Client: My target is the outer membrane lipoprotein carrier protein LolA, from Bacteriovoracales: MKKLLPILMISNMALGFVPRSFSTQYKQIVKNQLTGTPKESTGRFDYEYPGKLRLEQKGSDALVYVTNEKTTWISRDGFMPGDPAEIIIHKGSDKGLSNFFDLLKNGLKSNKNYKVKDGDNYSVLVFSETSVKSTGVVETKLTFKKGKKEFSNITSIDINYADGKVVKLELSNVKNESFQAKHFILNVPKNANVSYQ

My starting binder is a nanobody: EVQLVESGGGLVQPGGSLRLSCAASGFDINHPGDGWFRQAPGQEREFVAAISFRSGSTDYSDSAEGRFTISRDNAKNTVYLQMNSLKPEDTGVYFCARERMTRLFKPDAVWGQGTQVTVSS

Predicted starting complex, target first:
């Protein structure tokens, strides 16, 4: 009589507060830099520690943004139907949102990168001078669903930049997921218009 | 890197017209729209007009509404400001600006060097 061994699903193990890798849907709310009126953008992004992020923005401002420790790609469709994709490639990480999640691994405990100010359903991270210089971020506010202050309960992230700009990210449907390494590499079509920066 | 170059400024009499051009070079990863601003000596830069990249929707300041028209030619990567019924109060340096995102989830703008508009008799 053969006993069936249970299939062990190797789940993505958390590295502290932030999962090692996750996916989420997002809504970005920011002031239009020209008119000052609110602008919304929606999409999804996937993150993997360290420094890997893939973002796909929907709608009229659609783009694909991919970064890892070596390279950052930003891709948009061409102006007219049938035009080649427009792609910008940077060497190295963008030192932006993927790095923010890397730093967030220490969670809601003060550390060399930020001090934490707690509230009932939120935490405010006030970044050190060194972290401000490297990221441009002065302060973030994490808002949570009622209950435990766990990463999966984050509903929004408010980001205050050193130059005074403010962005709100609303997160939904956060899922722990595993990704293959190729997920954080953009396949560049041969006919794409590529700019290196 | 995106660079913006304005042209078409000059000296014009009250009631006259000018057409400003803003030629863009380079690719911009997140180009939601373009705009025109102006600055008189000793004053803050003020909004004049804006146009959305994909939709073509426009927005105008109160002082520009009805007299100025923003438009674009995507094939030439150029944005225009048609200024009619010019008044001495329209005198200033006119800048074009392009909304962009230099880092993910960080809004920003690129500015041209400006073109002088002088309205006087």
């Amino acid at each position: 009589m053969k006993k069936l061994l249970p299939i062990l699903m190797i789940s993505n193990m958390a590295l502290g507060f932030v999962p090692r890798s996750f996916s989420t849907q997002y809504k970005q709310i920011v002031k239009n830099q020209l008119t000052g009126t609110p602008k919304e953008s929606t999409g999804r992004f996937d993150y993997e520690y360290p420094g890997k992020l893939r973002l796909e923005q929907k709608g009229s401002d659609a783009l694909v943004y991919v970064t890892n420790e070596k390279t950052t790609w930003i891709s948009r469709d061409g102006f007219m139907p049938g035009d080649p994709a427009e792609i910008i490639i940077h060497k190295g990480s963008d030192k932006g949102l993927s790095n923010f999640f890397d730093l967030l691994k220490n969670g809601l405990k003060s550390n060399k990168n930020y001090k934490v100010k707690d509230g009932d359903n939120y935490s405010v991270l006030v970044f050190s001078e060194t972290s401000v210089k490297s990221t441009g971020v002065v302060e973030t506010k994490l808002t949570f669903k009622k209950g435990k202050k766990e990463f999966s309960n984050i509903t929004s992230i408010d980001i205050n930049y050193a130059d005074g700009k403010v962005v709100k990210l609303e997160l939904s449907n956060v899922k722990n997921e595993s990704f293959q390494a190729k997920h954080f590499i953009l396949n560049v079509p041969k006919n794409a218009n590529v700019s290196y920066q | 890197e995106v660079q913006l170059v304005e042209s078409g400024g000059g000296l014009v009499q009250p009631g006259g017209s000018l057409r400003l051009s803003c030629a863009a070079s380079g690719f911009d990863i997140n180009h939601p729209g373009d705009g025109w601003f102006r600055q008189a000596p000793g004053q803050e830069r003020e909004f004049v007009a804006a146009i959305s990249f994909r939709s073509g929707s426009t927005d105008y300041s109160d002082s520009a509404e009805g007299r100025f028209t923003i438009s674009r030619d995507n094939a030439k990567n150029t944005v225009y400001l048609q200024m009619n019924s010019l008044k001495p109060e329209d005198t200033g340096v006119y800048f074009c600006a392009r909304e962009r995102m230099t880092r993910l989830f960080k809004p920003d703008a690129v500015w041209g060097q400006g073109t002088q508009v002088t309205v006087s008799s």

Where does it sit?

Consultant: Mostly against the target's strands. CDR3 reaches a largely hydrophobic patch around target Tyr26, Leu55, Leu97 and Leu169, while CDR1 lies by target Ile74 and Ile88. CDR2 meets target Phe79, and the framework meets the target loop carrying Leu34 and Thr35. Numbering is sequential along each chain and follows no antibody scheme. Every structure and binding effect here is computed rather than measured.

Client: In CDR1, binder Asn30 only grazes target Leu63 and Arg76. Does N30I outperform the starting design?

Consultant: Yes, it is predicted to bind better, and it becomes the incumbent, the design that further mutations build on. Ile30 rests against target Leu63 and Ile74, nonpolar neighbours that probably suit a hydrocarbon better than an amide.

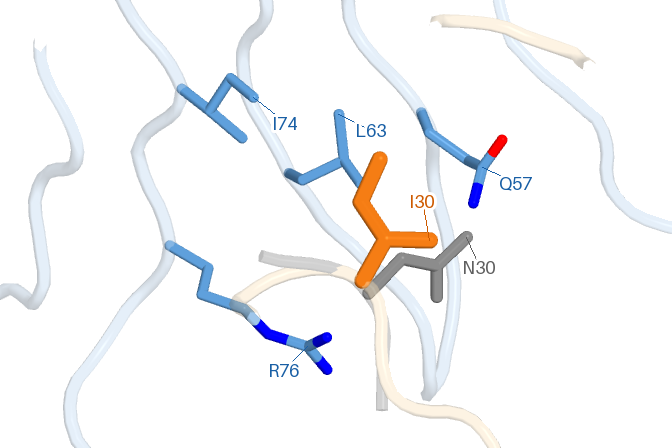
N30I, with the old side chain in gray, the new one in orange, and target Gln57, Leu63, Ile74 and Arg76 in blue. Each close-up shows one of several predicted models, with close polar atoms joined by dashes; the description keeps to bonds found in a majority of the models.

Client: In CDR3, binder Pro107 touches target Val30, Gln33, Lys165 and Val167. Which binds more tightly, P107Y or the incumbent?

Consultant: The variant, by a large predicted margin, so it takes over. Tyr107 lies against target Gln28, Val30 and Gln33. Its broad ring probably covers this surface better, outweighing losses that include the salt bridge from binder Asp108 to target Lys165.

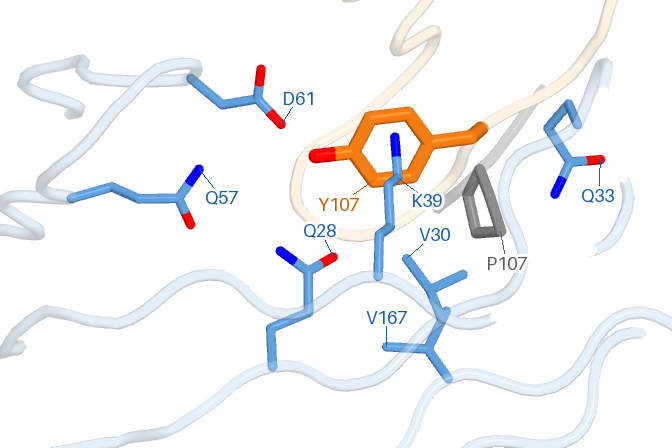
P107Y among target residues including Gln28, Val30, Gln33 and Lys39.

Client: Binder Asp28 in CDR1 makes a backbone hydrogen bond to target Arg76, and Tyr107 has the contacts you just gave. What would you expect from D28Y with Y107N?

Consultant: Expect much weaker binding, so the incumbent stays. Binder Tyr28 meets target Glu86, while Asn107 keeps only target Gln33. Losing the ring at 107 is a plausible cause, but this pair alone cannot separate the mutations.

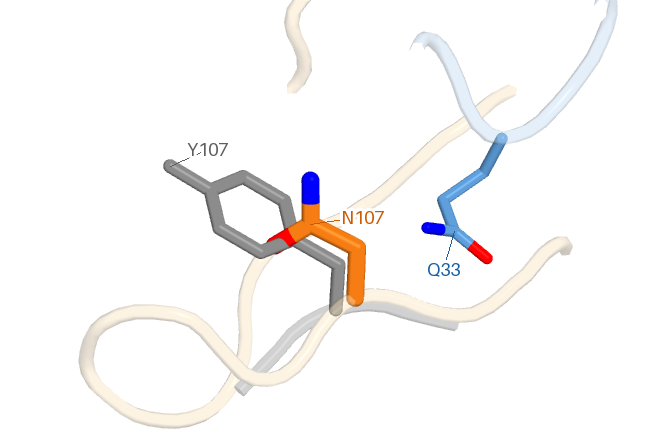
Y107N beside target Gln33, with the old binder laid onto the new pose.

Client: Binder Phe105 in CDR3 nestles among target Tyr26, Gln28, Leu55, Leu97 and Leu169, and its backbone hydrogen-bonds to target Tyr161. Should F105P be avoided?

Consultant: Yes, predicted binding drops sharply. The variant cannot be placed reliably, so its contacts are unknown. Proline removes the aromatic ring and the backbone NH and constrains the loop, any of which could matter.

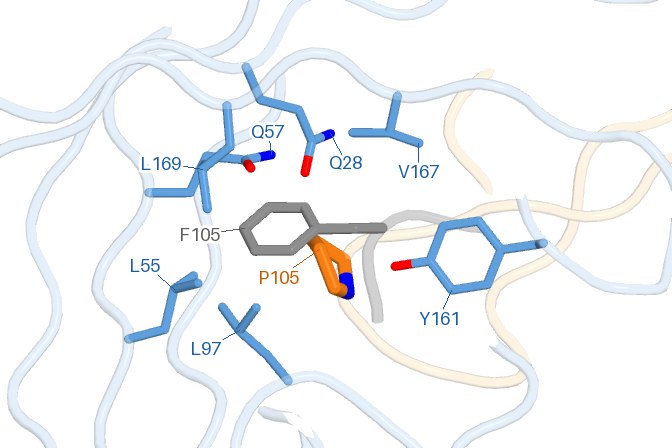
F105P with target residues including Gln28, Leu55, Leu97, Tyr161 and Leu169.

Client: Binder Arg98 in CDR3 just brushes target Leu34. Does R98I outperform the incumbent?

Consultant: No, it is predicted to underperform. Ile98 hardly reaches that leucine either, so direct contact doesn't explain it. Backbone hydrogen bonds from binder Ile29 to target Arg76 and binder Phe105 to target Tyr161 disappear, suggesting an indirect effect on how the loops sit.

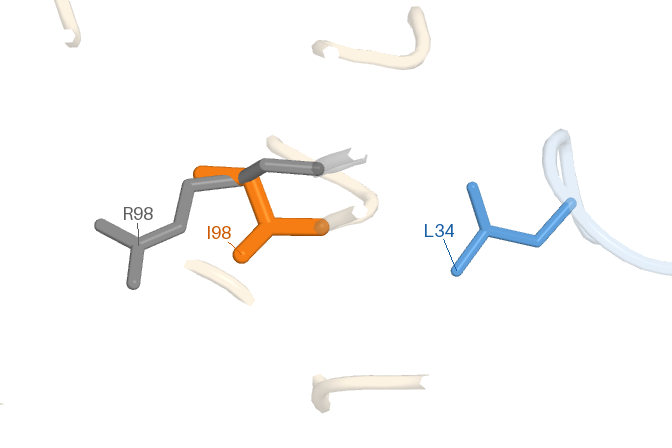
R98I near target Leu34.

Client: Next door, binder Glu99 lies along target Asn32, Gln33 and Leu34, hydrogen-bonds to that glutamine's backbone and forms a salt bridge with target Lys39. Which binds more tightly, E99W or the incumbent?

Consultant: The incumbent, by a wide computed margin. No dependable binding arrangement emerges for the variant. Tryptophan cannot replace the carboxylate's interactions and may be too bulky beside this loop.

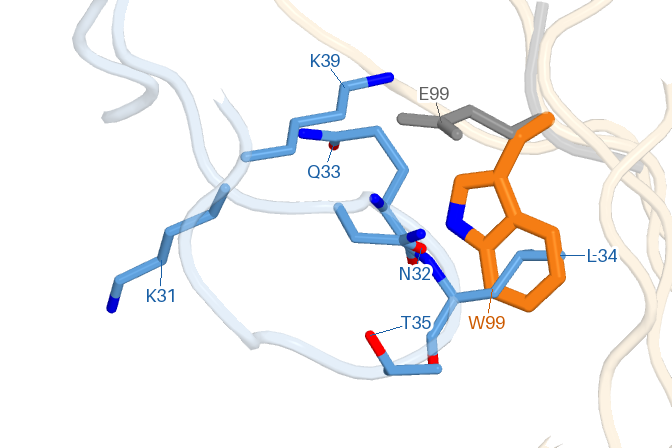
E99W laid onto the earlier design's pose, beside target Lys31 through Thr35 and Lys39.

Client: What would you expect from Y107N alone, replacing the binder ring that meets target Gln28, Val30 and Gln33?

Consultant: Expect far weaker binding. Asn107 holds no consistent contact with the target, and binder Glu99 loses its salt bridge. This mutation is therefore damaging without D28Y, probably because a short amide cannot span the surface that tyrosine covers.

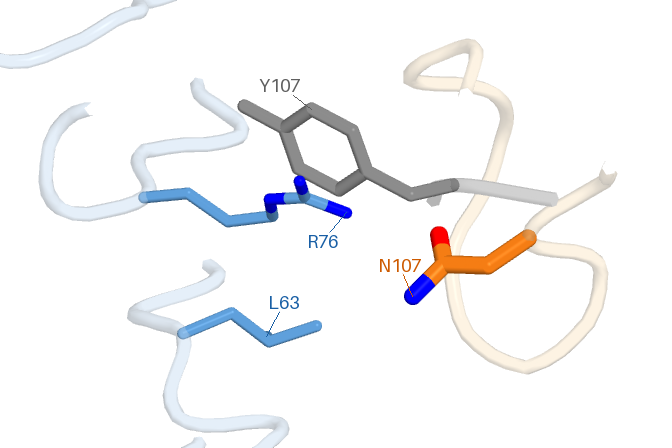
Y107N with target Leu63 and Arg76, the old binder laid onto the new pose.

Client: In the incumbent, binder Ile30 leans on target Leu63. Should I30L be avoided?

Consultant: Not necessarily; it is predicted to be neutral, and Ile30 stays. Leu30 meets target Ile74 and Ile88 instead, apparently trading one hydrophobic contact area for a comparable one.

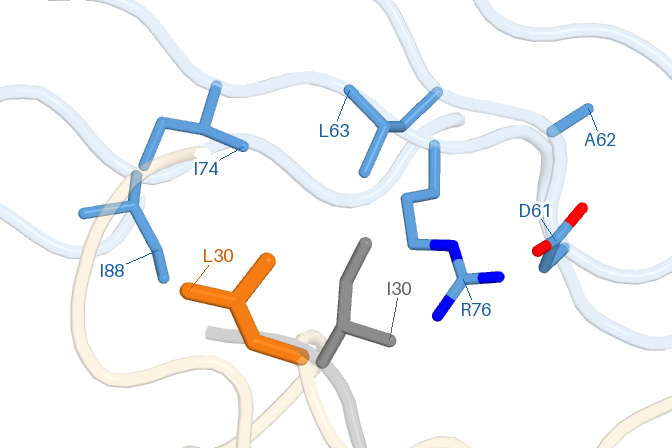
I30L among target residues including Leu63, Ile74, Arg76 and Ile88.

Client: Binder Pro32 in CDR1 touches target Asp61, and binder Phe53 in CDR2 touches target Phe79. Does P32Q with F53L outperform the incumbent?

Consultant: Yes, modelled binding improves, and both mutations join the incumbent. Gln32 only skims target Lys39 and Arg76, while Leu53 keeps the Phe79 contact. Binder His31 gains a backbone hydrogen bond to target Arg76, and binder Arg54 also reaches Phe79. The loops may settle better, though neither mutation can be credited alone.

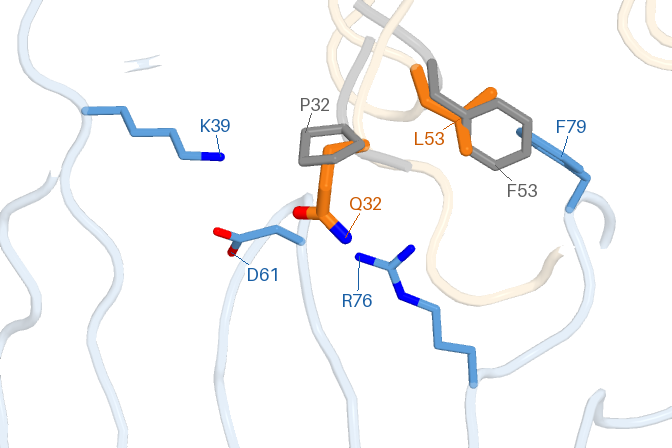
P32Q and F53L with target Lys39, Asp61, Arg76 and Phe79.

Client: Take binder His31, with that backbone bond to target Arg76. Which binds more tightly, H31Q or the incumbent?

Consultant: The incumbent, according to the prediction. Gln31 keeps the bond, so the local contact doesn't explain the drop. The cause may lie in CDR3, where binder Arg103 loses its hydrogen bond to the backbone of target Thr135, and binder Phe105 its bond to target Tyr161.

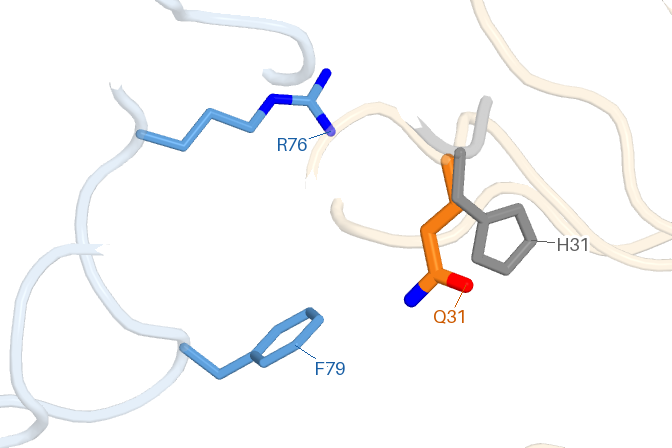
H31Q beside target Arg76 and Phe79.

Client: And what would you expect if H31D replaced that same backbone-bonded histidine?

Consultant: Expect roughly unchanged binding, so His31 stays. Asp31 has only marginal contact with target Arg76, but binder Ile29 gains contact with target Ser75 and Arg76, which may compensate. The bond to target Tyr161 vanishes here too, so that loss alone need not be costly.

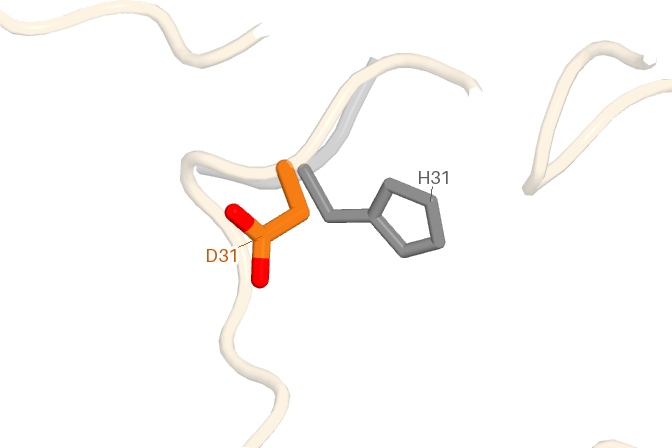
H31D, with no target residue close enough to be drawn.

Client: Binder Phe105 occupies the hydrophobic patch, while binder Lys106 touches target Tyr161, pairs with target Asp163 and sits near target Lys165. Should F105Y with K106G be avoided?

Consultant: Yes, computed binding falls steeply. Tyr105 hydrogen-bonds to target Tyr26 and Gln57 but loses target Leu97 and Leu169, and Gly106 gives up the salt bridge. The hydroxyl may displace the ring, and glycine may loosen the loop, but their shares are unknown.

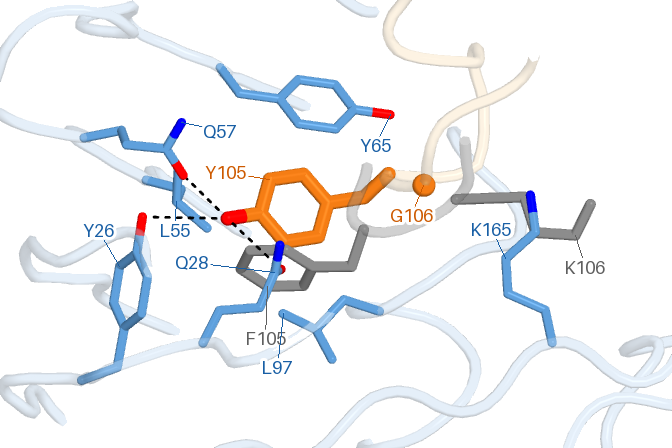
F105Y and K106G with target residues including Tyr26, Gln28, Leu55, Gln57 and Lys165.

Client: Binder Asp34 in CDR1 makes only glancing contact with target Leu34. Does D34K outperform the incumbent?

Consultant: No, it is predicted to underperform badly. Binder Lys34 is just as peripheral, so its own contacts offer no explanation. The CDR3 hydrogen bonds to target Thr135 and Tyr161 are lost, hinting that the charge reversal disturbs the neighbouring loop.

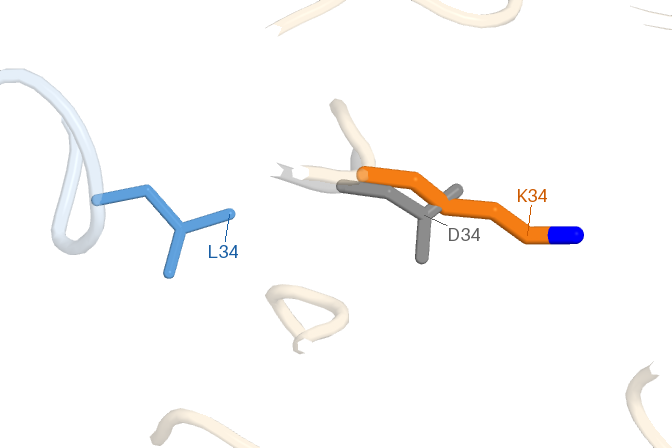
Binder mutation D34K near target Leu34.

Client: Binder Arg54 in CDR2 touches target Ser60 and Phe79, bonds to the backbone of target Asp77 and lies near target Arg76. Binder Tyr107 now contacts target Gln28, Val30, Gln33 and Lys39, hydrogen-bonding to Gln28 and, through its backbone, to target Lys165. What would you expect from R54I with Y107G?

Consultant: Expect much weaker binding. Ile54 sits elsewhere, against target Glu86, Ile88 and Asn193, while Gly107 scarcely reaches target Lys39. Removing the tyrosine probably contributes, as with Y107N, but the effect of R54I is not isolated.

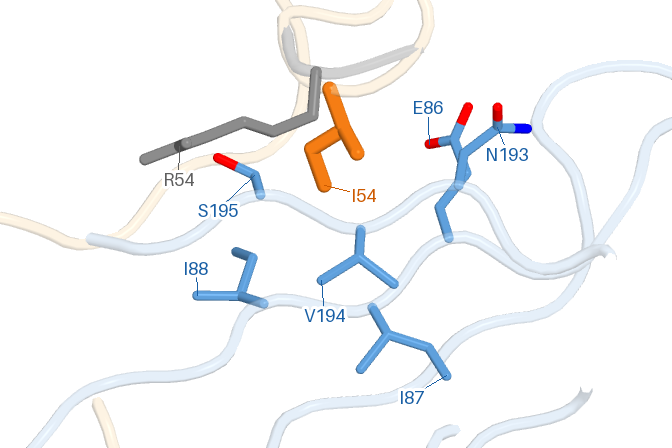
R54I with target residues including Glu86, Ile88 and Asn193, the old binder laid onto the new pose.

Client: Binder Ala109 in CDR3 sits at the fringe of target Gln33 and Leu34. Should A109E be avoided?

Consultant: Not necessarily; modelled binding is about the same, and the incumbent stands. Glu109 forms a salt bridge with target Lys165. At the interface's edge, that pairing may only just repay the cost of taking water away from the charges.

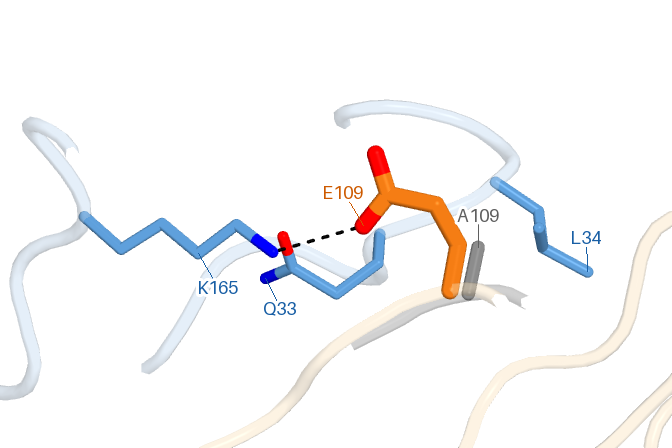
A109E with target Gln33, Leu34 and Lys165.

Client: Binder Ile30 now has only faint contact with target Ile74, Arg76 and Ile88. Does I30W outperform the incumbent?

Consultant: No, they are predicted to perform alike, so Ile30 remains. Trp30 reaches target Tyr65 and Ile74, but binder Ile29 loses target Ile87 and binder Leu104 loses target Leu97. The gains and losses may cancel.

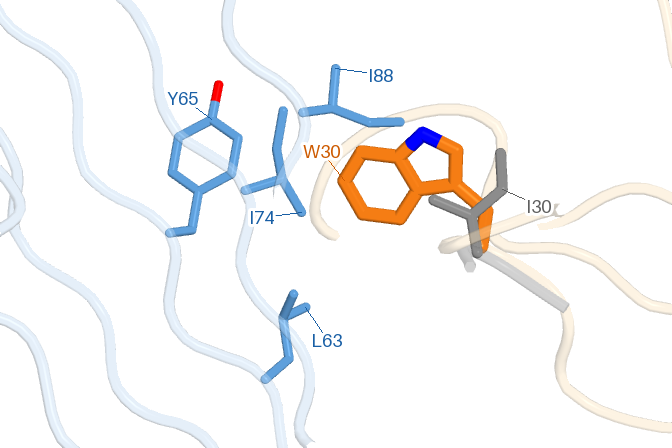
I30W among target Leu63, Tyr65, Ile74 and Ile88.

Client: Binder Leu104 in CDR3 sits against target Leu55, Tyr65 and Leu97, and binder Tyr107 still covers target Gln28, Val30, Gln33 and Lys39. Which binds more tightly, L104Y with Y107D or the incumbent?

Consultant: The incumbent is predicted to bind far more tightly. The variant's placement is too uncertain to assign contacts. Tyr104 may crowd the hydrophobic patch, and Asp107 swaps a broad ring for a small charged group, but neither can be blamed separately.

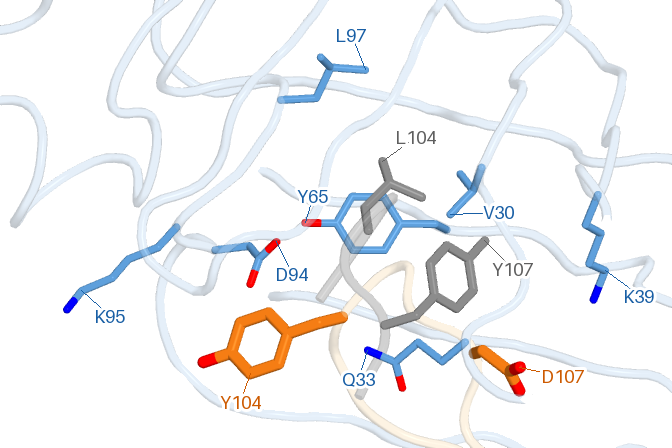
L104Y and Y107D with target residues including Val30, Gln33, Lys39, Tyr65 and Leu97.

Client: Binder His31 still bonds through its backbone to target Arg76. What would you expect from H31W?

Consultant: Expect much the same binding, leaving the incumbent in place. Trp31 keeps the backbone bond and adds contact with target Phe79. Binder Leu53 and Arg54 already touch that ring, so further coverage may add little.

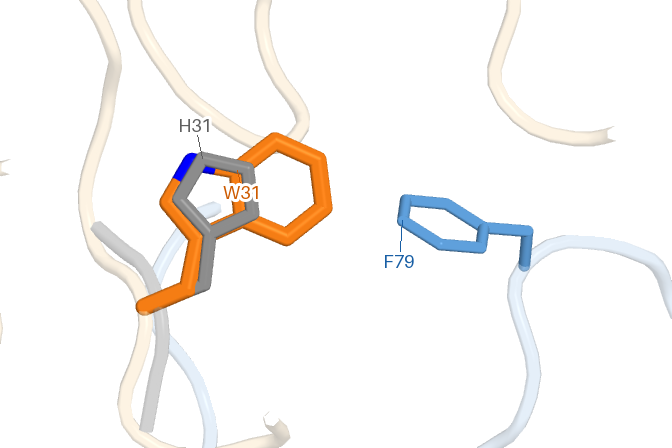
H31W beside target Phe79.

Client: Which design is best overall?

Consultant: The one carrying N30I, P32Q, F53L and P107Y. It is predicted to bind far better than the start, and its interface is modelled with confidence. Its sequence is: EVQLVESGGGLVQPGGSLRLSCAASGFDIIHQGDGWFRQAPGQEREFVAAISLRSGSTDYSDSAEGRFTISRDNAKNTVYLQMNSLKPEDTGVYFCARERMTRLFKYDAVWGQGTQVTVSS

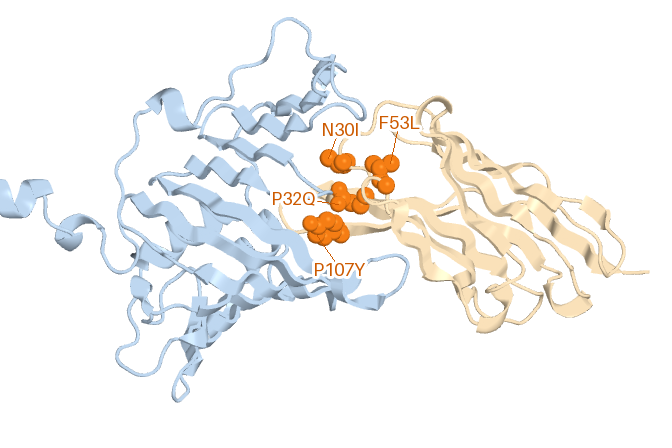
The final complex, with the target in pale blue, the binder in pale orange and the side chains that differ from the start as orange spheres.

Client: So what does this target want from a binder?

Consultant: The predictions favor a CDR3 with a hydrophobic tip and polar support. Binder Leu104 and Phe105 occupy the patch around target Leu55 and Leu97, and Tyr107 spreads its ring over target Gln28, Val30 and Gln33. An acid at binder 99 pairs with target Lys39, and a base at binder 106 with target Asp163. The case for Leu104 and Lys106 is less direct, since they change only alongside other mutations.

In CDR1, they favor a hydrophobic side chain at binder 30, where isoleucine, leucine and tryptophan fare alike. Binder Gln32 and CDR2's Leu53 are favored as a pair. Binder 31 accepts histidine, aspartate or tryptophan, but does worse with glutamine.

They argue against proline at binder 105, tryptophan at 99 and small residues at 107, and also against R98I and D34K, although those positions hardly touch the target. An extra salt bridge or aromatic contact at the rim brings no predicted gain here, so preserving the fit of CDR3 comes first.